# Reading a binder's interface on initiation factor IF-2

## The surface

The patch of target covered here is mostly the face of a β-sheet, with loops at its edges. Its middle is greasy, its rim carries charges of both signs, and glycines leave shallow places where a side chain might settle. The target is translation initiation factor IF-2 from Chloroflexota, possibly one domain of it; IF-2 helps bacteria begin making proteins. The binder is a 75-residue miniprotein that lays one long helix and one β-strand across this patch.

Every structure and every binding outcome below is a computed prediction; nothing has been measured at the bench.

Target sequence: MIDDVKQAARQLTEPEQEEVTLGRATVLQIFPHGRRERIAGVRVTSGLMRRNARMIVSRRGEELFEGAVSSMRHFDDNVREIATNYEGGIVLDGFHDYEEGDIITCYELRAVAAH

Starting binder sequence: QREREREREREREALRRFLRFLRIYIGFIREYIENRRRRRRERGEEGEVEVYVYFHYDGGKIYVYFVERDRDRNQ

Structure prediction before any mutation:
């Protein structure tokens, strides 16, 4: 049967995707980074924050930004992810106006199976 | 009296949390300096990249300031 070919064709023409939330973190401290950039010092409150995923910054329930991660550190290292109850530093690409209490939601896009 | 002890414990926890973030921040600072030095070498420039970080405590908050300078070693 040719199910793999049908799935590939679907992805080439109009792939359907869904957002999958991976985790959430709260901004607790803000550090300057270079001239105009800022680092969000966060604690992961649920799930995990993954460097190759996308991030949404929210404040009082309102989305302020959606975009990619520029850098992420835990302890002394650049890391690929930070798990619940750990702290880390996150630099986003194109957003630096953090306030304490901001929520950063980590999500990724996944292809929806045909069936 | 119990309120004072509880307040002191909250302050110690806040300080410990800040110090953990500061450790992370130092990592960002080191990476920033290395990246600046690399870009200067690619442009054929010499000299040091110096970064100074200041902390100022006021009104129960810790403010963090970042200052960078390009310096010749003869200054």
């Amino acid at each position: 049967m040719i199910d793999d070919v049908k799935q590939a064709a679907r992805q080439l023409t109009e792939p359907e995707q869904e957002e999958v939330t991976l985790g959430r973190a709260t901004v607790l401290q803000i550090f300057p980074h270079g001239r105009r950039e800022r680092i969000a010092g966060v604690r992961v409150t649920s799930g995990l924050m993954r460097r190759n995923a996308r991030m949404i910054v929210s404040r009082r329930g309102e989305e302020l930004f959606e975009g990619a991660v520029s850098s992420m550190r835990h302890f002394d290292d650049n890391v690929r992810e930070i798990a619940t109850n750990y702290e880390g530093g996150i630099v986003l690409d194109g957003f630096h106006d953090y306030e304490e209490g901001d929520i950063i939601t980590c999500y990724e896009l996944r292809a929806v199976a045909a069936h | 009296q119990r309120e004072r002890e509880r307040e002191r414990e909250r302050e110690r926890e806040a300080l410990r949390r800040f110090l953990r973030f500061l450790r992370i921040y130092i990592g960002f600072i080191r990476e920033y300096i290395e990246n600046r030095r690399r870009r200067r070498r690619e442009r054929g420039e010499e000299g040091e990249v110096e970064v100074y970080v200041y902390f100022h405590y006021d009104g129960g908050k810790i403010y963090v300031y970042f200052v960078e300078r390009d310096r010749d070693r003869n200054q």

On the target, Leu28, Phe31, Pro32, Ile39, Val42 and Val91 supply most of the grease. Glu87, Asp76 and Glu100 are acidic, and Arg73 is basic. In the starting model, the binder's helix sets Phe18, Phe21, Ile24, Tyr25 and Phe28 against the sheet. Arg20 pairs with the target's Glu87, Arg23 with Asp76, and Glu31 with Arg73. From the binder's strand, Val64 and Phe66 press on Pro32. Each step changes the running best, and a mutation is kept only if it is predicted to improve on it.

## 1. Phe18Ser/Phe21Tyr

Both residues sit on the helix. Phe18 rests on the target's Gln29 and Phe31; Phe21 reaches Leu28, Gln29, Phe31, Gly41, Val42 and Glu87. Is binding to the target predicted to be diminished in the Phe18Ser/Phe21Tyr variant?

Result: Yes, diminished in the model, and the running best stays. Ser18 holds no steady contact with the target. Tyr21 gains a hydrogen bond to the backbone of Val42 but keeps packing only on Phe31, Gly41 and Glu87. Probably the lost greasy contact matters, though the pair cannot tell us which mutation costs more.

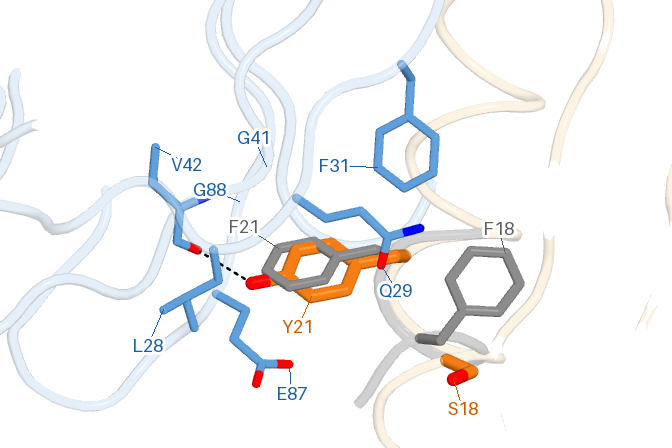
Close-up of Phe18Ser/Phe21Tyr, old side chains gray and new ones orange, beside the target's Leu28, Gln29, Phe31, Val42 and Glu87 in blue. Each close-up shows one of several predicted models, with close polar atoms joined by dashes; the text goes by what most predictions agree on, which may be fewer bonds.

## 2. Phe21Tyr/Tyr65Ser

Phe21 is changed to tyrosine again, now beside a mutation on the strand, where Tyr65 only grazes the target's Pro32. Evaluate Phe21Tyr/Tyr65Ser: predicted better binder, worse binder, or equivalent?

Result: Worse binder, by prediction; the running best is unchanged. Yet Tyr21 keeps every contact Phe21 had and adds a hydrogen bond to the backbone of Val42, while Ser65 still grazes Pro32. The one visible loss is Ile24's packing on Arg73. The contacts do not really explain this result, a useful warning against simply counting them.

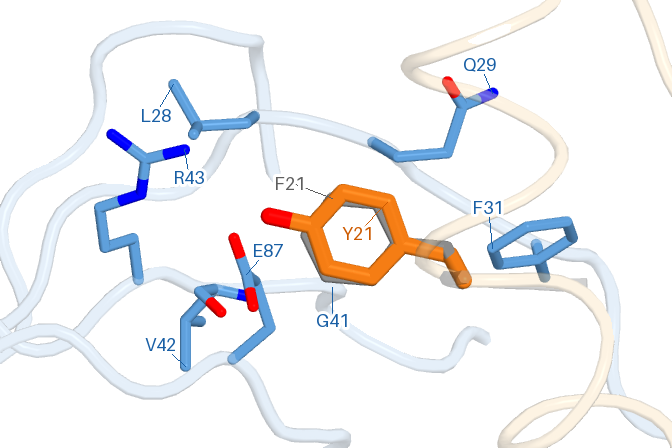
Close-up of Phe21Tyr with the target's Leu28, Phe31, Gly41, Val42 and Glu87.

## 3. Phe21Leu/Ile24Gln

Phe21 has the broad contacts already described. Ile24, one helical turn further along, packs on the target's Arg73, Phe75 and Gly88. Does the Phe21Leu/Ile24Gln variant bind the target less well than the running best, according to the model?

Result: Yes, far less well as predicted, so the running best stands. The model finds no dependable placement for this variant, leaving no new contacts to read. A plausible reason is that a smaller side chain at 21 and a polar one at 24 both weaken the greasy core, but the two are not separated.

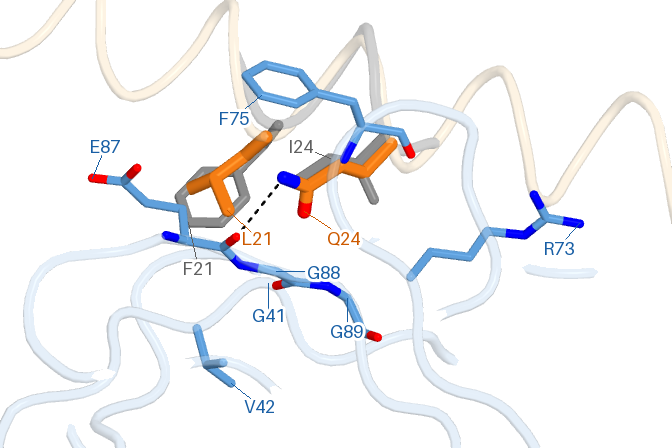
Close-up of Phe21Leu/Ile24Gln with the target's Gly41, Val42, Arg73, Phe75 and Glu87.

## 4. Phe21Lys/Tyr65Phe

Now Phe21 becomes a positively charged lysine, within reach of the target's Glu87, while Tyr65, still only brushing Pro32, loses its hydroxyl. Is it true, as my colleague thinks, that this variant is predicted to bind the target more poorly than the running best? I would value your opinion.

Result: Yes, your colleague is right about the prediction, and the drop is large. The running best stays. Again no reliable docked arrangement emerges. Lysine's charge probably sits badly among Leu28, Phe31 and Val42, but Tyr65Phe changed too, so the blame is not yet assigned.

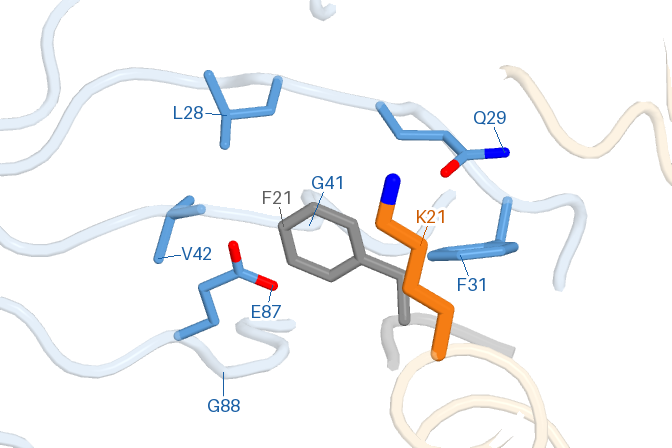
Close-up of Phe21Lys with the target's Leu28, Phe31, Gly41, Val42 and Glu87.

## 5. Gly27Asp/Tyr32Asn

Gly27 is on the helix and barely meets the target's Arg73. Tyr32, near the helix's end, packs on His33 and Gly34. Is binding to the target predicted to be diminished in the Gly27Asp/Tyr32Asn variant?

Result: Yes, greatly diminished in the model; the running best is kept. Asp27 does reach Arg73, but also Asp76. Asn32 merely skims His33, and Ile24 loses its packing on Arg73 and Phe75. One likely problem is Asp27's negative charge beside the target's own Asp76, though the loss of Tyr32 may count as much.

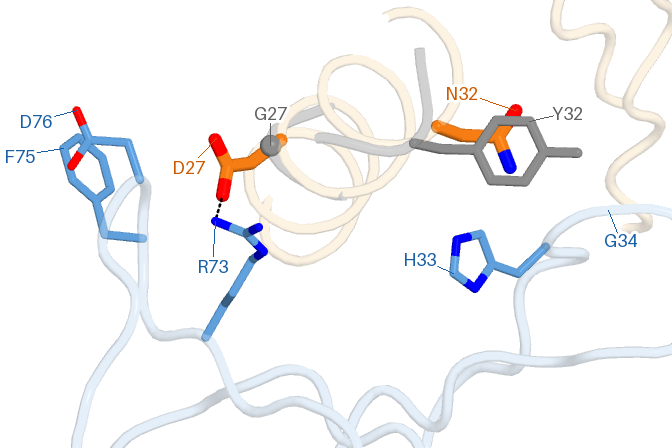
Close-up of Gly27Asp/Tyr32Asn with the target's His33, Gly34, Arg73, Phe75 and Asp76.

## 6. Phe28Tyr

Here is a single mutation. Phe28, on the helix, packs on the target's His33, Ile39, Arg73, Gly89 and Val91. Tyrosine keeps the ring and adds a hydroxyl. Evaluate Phe28Tyr: predicted better binder, worse binder, or equivalent?

Result: Equivalent, as far as the prediction can tell, and the running best stays. Tyr28 keeps most of the packing, adds Ser71, and forms hydrogen bonds to Ser71 and to the backbone of Gly89. Why those extra bonds bring no predicted gain is not evident from the contacts.

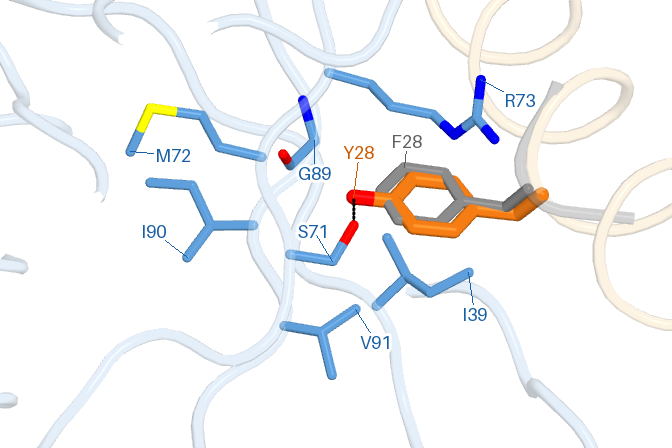
Close-up of Phe28Tyr with the target's Ile39, Ser71, Arg73, Gly89 and Val91.

## 7. Tyr25Arg

Tyr25 lies in the middle of the helix's contact face. It packs on the target's Phe31, Pro32 and Ile39, and its side chain hydrogen-bonds to the backbone of Pro32. Does the Tyr25Arg variant bind the target less well than the running best in the model?

Result: Yes, it is predicted to bind far less well, and the running best holds. No trustworthy position for Arg25 comes out of the model. With only one mutation, the loss belongs to this position. The likely reason is that a charged chain replaces an aromatic ring on a greasy surface.

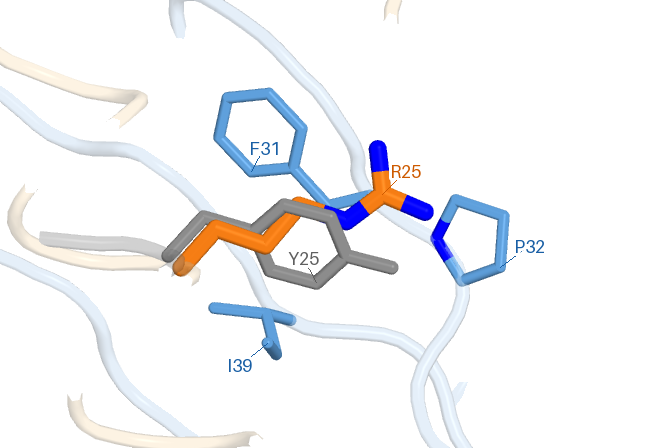
Close-up of Tyr25Arg with the target's Phe31, Pro32 and Ile39.

## 8. Tyr65His

Back to the strand, where Tyr65 has only a glancing contact with the target's Pro32. Is it true, as my colleague thinks, that the Tyr65His variant is predicted to bind the target more poorly than the running best? I would value your opinion.

Result: No, predicted binding is comparable, and the running best is not replaced. His65 grazes Pro32 just as Tyr65 did. Elsewhere, the binder's Arg17 picks up a salt bridge with the target's Glu100, without a predicted benefit. A residue that touches so little probably has little to lose.

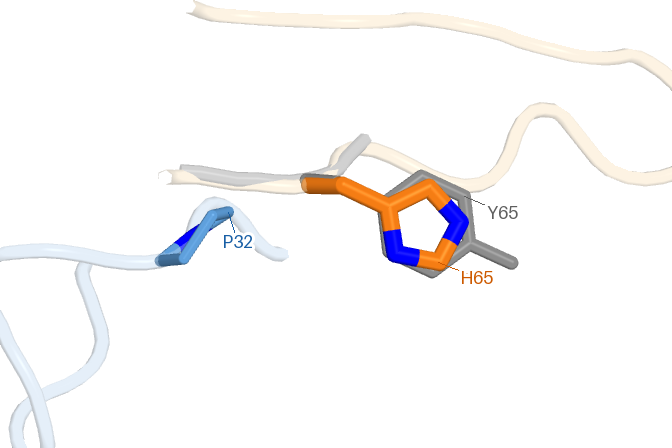
Close-up of Tyr65His with the target's Pro32.

## 9. Arg23Leu/Tyr25Thr

Arg23 packs on the target's Phe75 and forms a salt bridge with Asp76. Tyr25 has its packing on Phe31, Pro32 and Ile39, plus the hydrogen bond to Pro32's backbone. Is binding to the target predicted to be diminished in the Arg23Leu/Tyr25Thr variant?

Result: Yes, strongly diminished in the model; the running best remains. No confident arrangement is available to inspect. Leucine cannot pair with Asp76, and threonine has no ring to cover the greasy patch. Either loss could contribute, and this step cannot divide them.

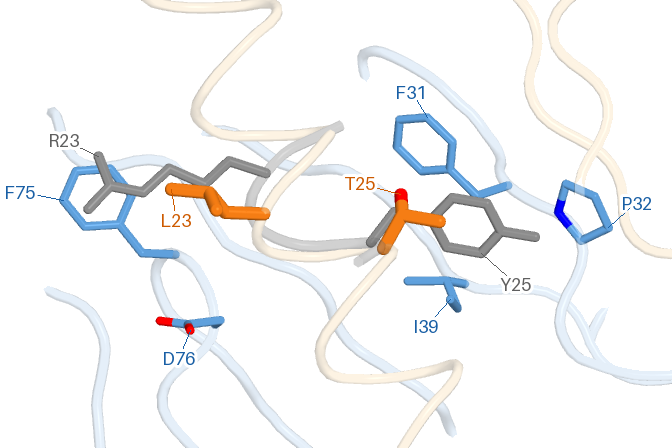
Close-up of Arg23Leu/Tyr25Thr with the target's Phe31, Pro32, Ile39, Phe75 and Asp76.

## 10. Tyr25Trp

If position 25 touches so much grease, what about a larger aromatic ring? Tyr25 still has the contacts just listed. Evaluate Tyr25Trp: predicted better binder, worse binder, or equivalent?

Result: Worse binder, on the model's account, and the running best stays. Trp25 retains Phe31, Pro32 and the hydrogen bond to Pro32's backbone, but loses Ile39. Nearby, Arg17 leaves Leu28 and Ile24 leaves Arg73, while Lys61 gains a salt bridge with Glu100. Tryptophan's extra bulk may simply fit less well here.

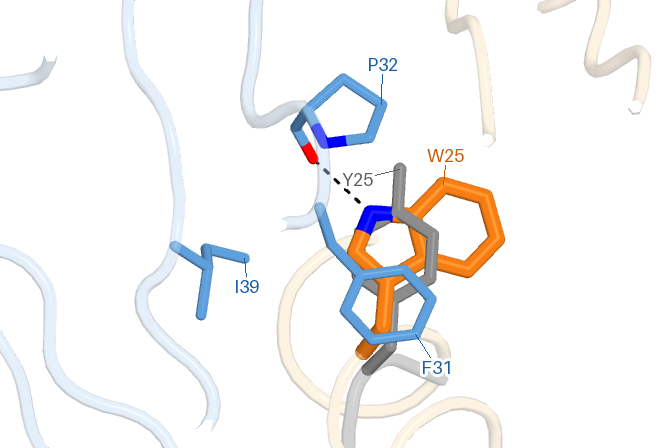
Close-up of Tyr25Trp with the target's Phe31, Pro32 and Ile39.

## 11. Tyr65Phe

This mutation appeared in step 4 and now stands alone. Tyr65 is still at the edge of the target's Pro32. Does the Tyr65Phe variant bind the target less well than the running best, by prediction?

Result: No, just as well in the model, so the running best is unchanged. Phe65 makes the same light contact, and the missing hydroxyl seems to matter little. Look back at step 4: since Tyr65Phe alone is harmless by prediction, the large loss there points to Phe21Lys.

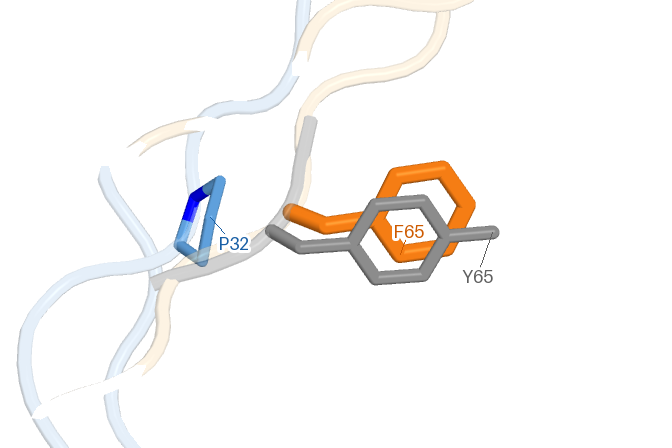
Close-up of Tyr65Phe with the target's Pro32.

## 12. Ile24Met

Ile24 packs on the target's Arg73, Phe75 and Gly88. Methionine is also greasy, but longer and unbranched. Is it true, as my colleague thinks, that the Ile24Met variant is predicted to bind the target more poorly than the running best? I would value your opinion.

Result: No, it is predicted to bind more strongly, and Ile24Met joins the running best. Met24 packs on Phe31, Phe75 and Gly89, giving up Arg73 and Gly88. The backbone of Gly27 now hydrogen-bonds to Arg73, while Phe18 loses Gln29. Methionine's flexible length probably lets it follow this surface better.

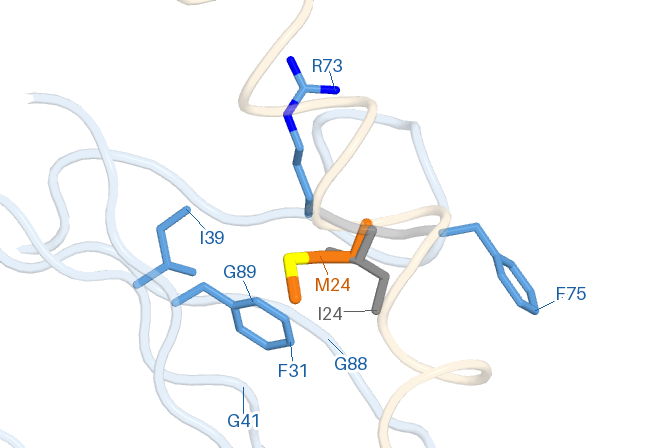
Close-up of Ile24Met with the target's Phe31, Ile39, Arg73, Phe75 and Gly89.

## 13. Phe28Tyr

The mutation of step 6 returns, now with Met24 in place. Phe28 packs on the target's His33, Ile39, Ser71, Arg73, Gly89 and Val91. Is binding to the target predicted to be diminished in the Phe28Tyr variant?

Result: No, it is undiminished in the model, but not improved either, and the running best keeps Phe28. Tyr28 hydrogen-bonds to Ser71 and retains all the packing except that on Gly89. Arg20 also gains packing on Phe75. Perhaps the new polar bond only balances the cost of burying a hydroxyl.

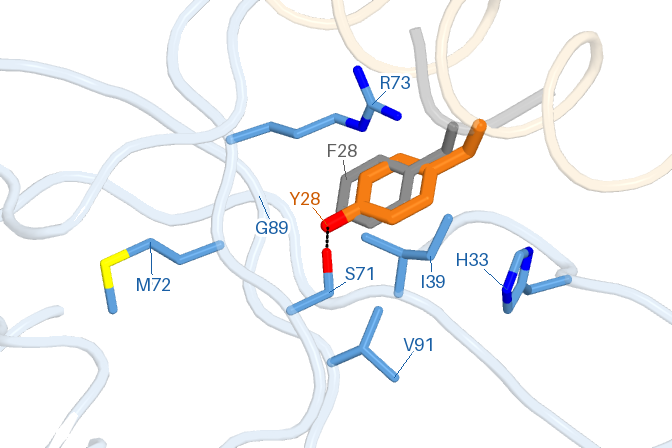
Close-up of Phe28Tyr with the target's His33, Ile39, Ser71, Arg73 and Val91.

## 14. Gly27Ser/Phe28Tyr

Phe28Tyr comes once more, with a neighbor. Gly27's backbone hydrogen-bonds to the target's Arg73, and Phe28 has the packing just described. Evaluate Gly27Ser/Phe28Tyr: predicted better binder, worse binder, or equivalent?

Result: Better binder, the model says, and both mutations enter the running best. Ser27 keeps the backbone bond to Arg73, adds a side-chain hydrogen bond to it, and packs on Asp76. Tyr28 bonds to Ser71, and its backbone bonds to His33. Since Phe28Tyr alone is neutral in step 13, the gain seems to need Ser27, small and polar without a charge; whether Ser27 suffices alone is untested.

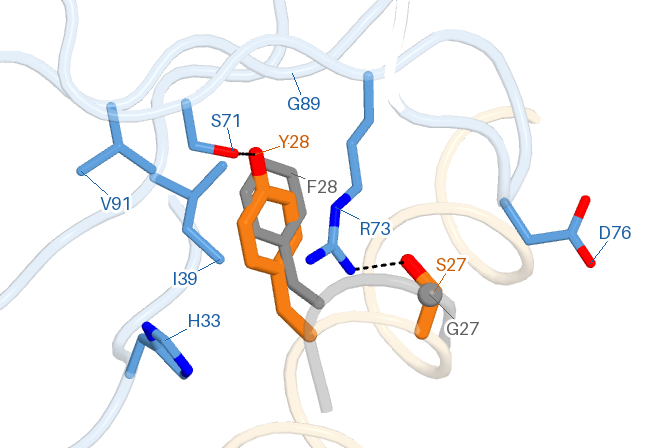
Close-up of Gly27Ser/Phe28Tyr with the target's His33, Ser71, Arg73, Asp76 and Val91.

## 15. Tyr25Phe/Ile62Gln

Tyr25 keeps its packing and its hydrogen bond to Pro32's backbone. Ile62, on the strand, makes a backbone hydrogen bond to the target's Gln29. Does the Tyr25Phe/Ile62Gln variant bind the target less well than the running best, as modelled?

Result: Yes, far less well by prediction, and the running best stays. Phe25 still packs on Phe31 and Pro32, but loses Ile39 and cannot make the hydrogen bond. Gln62 keeps its backbone bond, while Tyr32 slips off His33. The lost hydroxyl is a likely contributor, but Ile62Gln could share the blame.

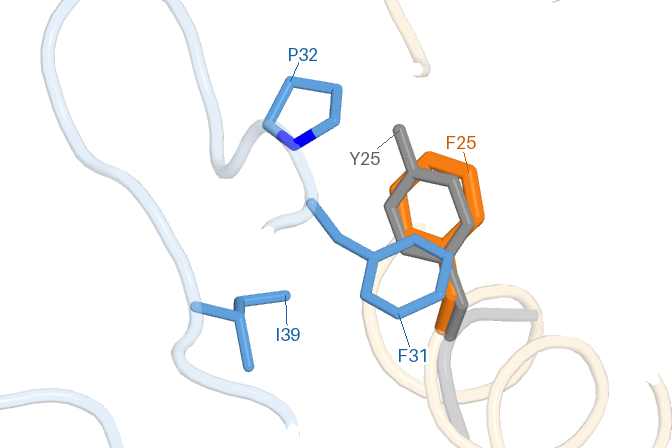
Close-up of Tyr25Phe with the target's Phe31, Pro32 and Ile39.

## 16. Phe21Arg/Lys61Arg

Phe21 retains its six-residue footprint. On the strand, Lys61 packs on the target's Glu100. Both become arginine. Is it true, as my colleague thinks, that this variant is predicted to bind the target more poorly than the running best? I would value your opinion.

Result: Yes, your colleague is right: the predicted loss is large, and the running best stands. Arg21 pairs with Glu87 and hydrogen-bonds to Gln29, but of the old greasy contacts only Phe31 remains, and Arg20 loses its own salt bridge with Glu87. Arg61 pairs with Glu100. The new charge pairs probably do not repay the lost packing.

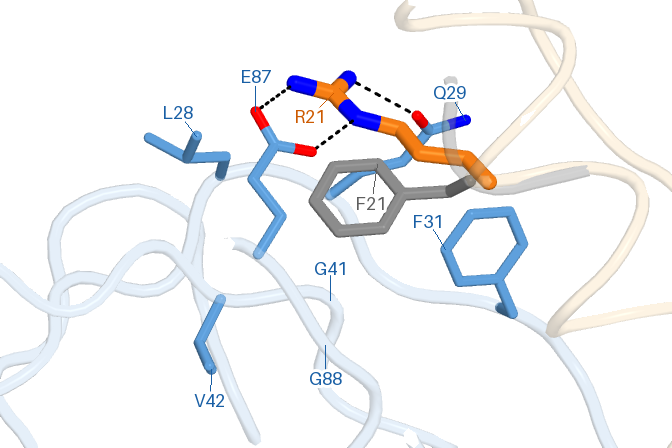
Close-up of Phe21Arg with the target's Leu28, Gln29, Phe31, Val42 and Glu87.

## 17. Lys61Arg/Ile62Val

Both mutations lie on the strand and are mild. Lys61 packs on the target's Glu100, and Ile62 uses its backbone to hydrogen-bond to Gln29. Is binding to the target predicted to be diminished in the Lys61Arg/Ile62Val variant?

Result: No, it is undiminished by prediction, and with no gain the running best stays as it was. Arg61 still packs on Glu100, and Val62 keeps the backbone bond to Gln29. Each new residue resembles the old in charge or greasiness, which probably explains the calm.

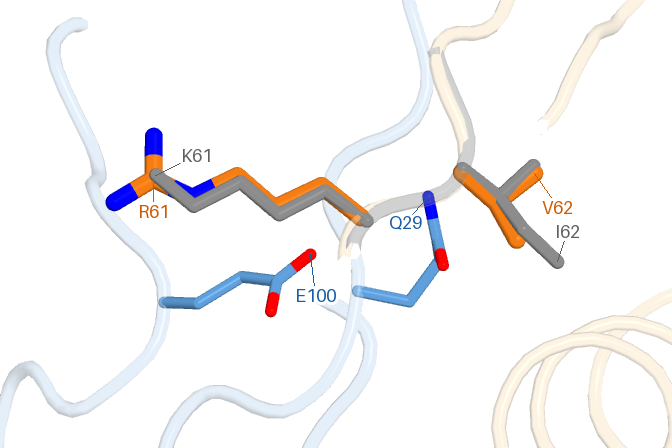
Close-up of Lys61Arg/Ile62Val with the target's Gln29 and Glu100.

## 18. Arg20Leu/Tyr28Pro

Arg20 forms a salt bridge with the target's Glu87. Tyr28 packs on His33, Ile39, Ser71, Arg73 and Val91, with hydrogen bonds to Ser71 and, from its backbone, to His33. Evaluate Arg20Leu/Tyr28Pro: predicted better binder, worse binder, or equivalent?

Result: Worse binder, and by a wide margin in the model; the running best remains. No dependable docked arrangement is found. Proline tends to disrupt a helix, and this one carries most of the interface, so Tyr28Pro is a natural suspect. Losing Arg20's charge may also hurt.

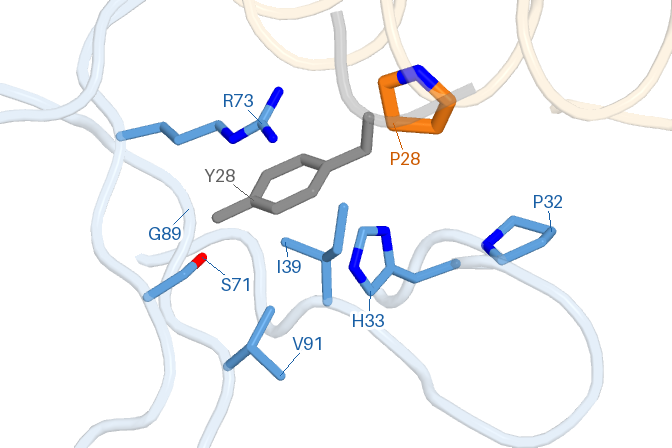
Close-up of Tyr28Pro with the target's His33, Ile39, Ser71, Arg73 and Val91.

## 19. Lys61Arg

Lys61Arg now stands by itself, at a strand position that packs on the target's Glu100. Does the Lys61Arg variant bind the target less well than the running best, in the model's estimate?

Result: No, just as well by prediction, and the running best is retained. Arg61 packs on Glu100 as Lys61 did, with the same positive charge. This also informs step 16: with Lys61Arg neutral alone, the large loss there points to Phe21Arg.

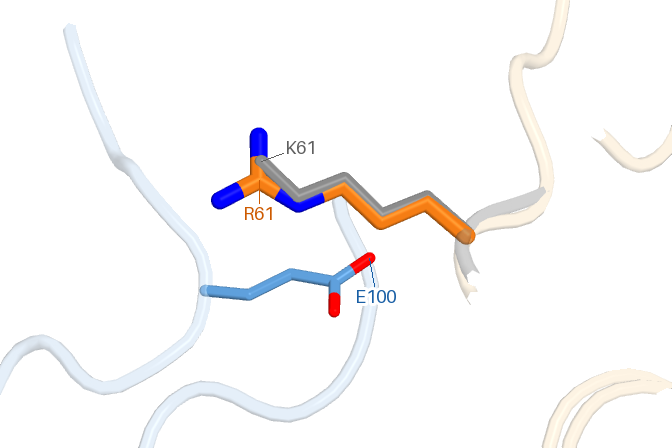
Close-up of Lys61Arg with the target's Glu100.

## What this target wants

The overall best is the running best from step 14: the starting binder with Ile24Met, Gly27Ser and Phe28Tyr. It is predicted to bind far better than the start.

Final binder sequence: QREREREREREREALRRFLRFLRMYISYIREYIENRRRRRRERGEEGEVEVYVYFHYDGGKIYVYFVERDRDRNQ

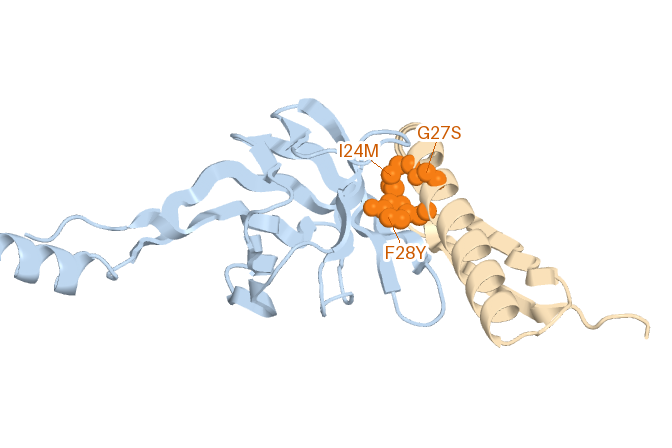
The whole final complex, target pale blue and binder pale orange, with the side chains that differ from the start shown as orange spheres.

The predictions favor a greasy, aromatic helix face against the target's sheet. Position 21 wants phenylalanine: lysine and arginine look costly there, while tyrosine and leucine lost only in company with other mutations. Position 25 wants tyrosine, which joins a ring to a hydrogen bond with Pro32's backbone. Arginine and tryptophan both fare worse alone; phenylalanine and threonine were tried only in pairs.

Position 24 favors long, flexible methionine over isoleucine. Position 28 accepts either phenylalanine or tyrosine, and tyrosine belongs to the best design when serine sits at 27. That serine suits the space between the target's Arg73 and Asp76; aspartate there is suspect, though it was tested only alongside Tyr32Asn.

Around the rim, charges should complement the target: Arg20 toward Glu87, Arg23 toward Asp76, Glu31 toward Arg73. The first two were removed only in losing pairs, and Glu31 was never tested, so this advice rests partly on the modelled contacts. On the strand, position 61 takes lysine or arginine near Glu100, and position 65 tolerates histidine or phenylalanine.

What should be avoided? Above all, charge in the greasy center at 21 or 25. Proline within the helix is a likely hazard too. And do not trust new hydrogen bonds or salt bridges by themselves: several appear here with no predicted gain.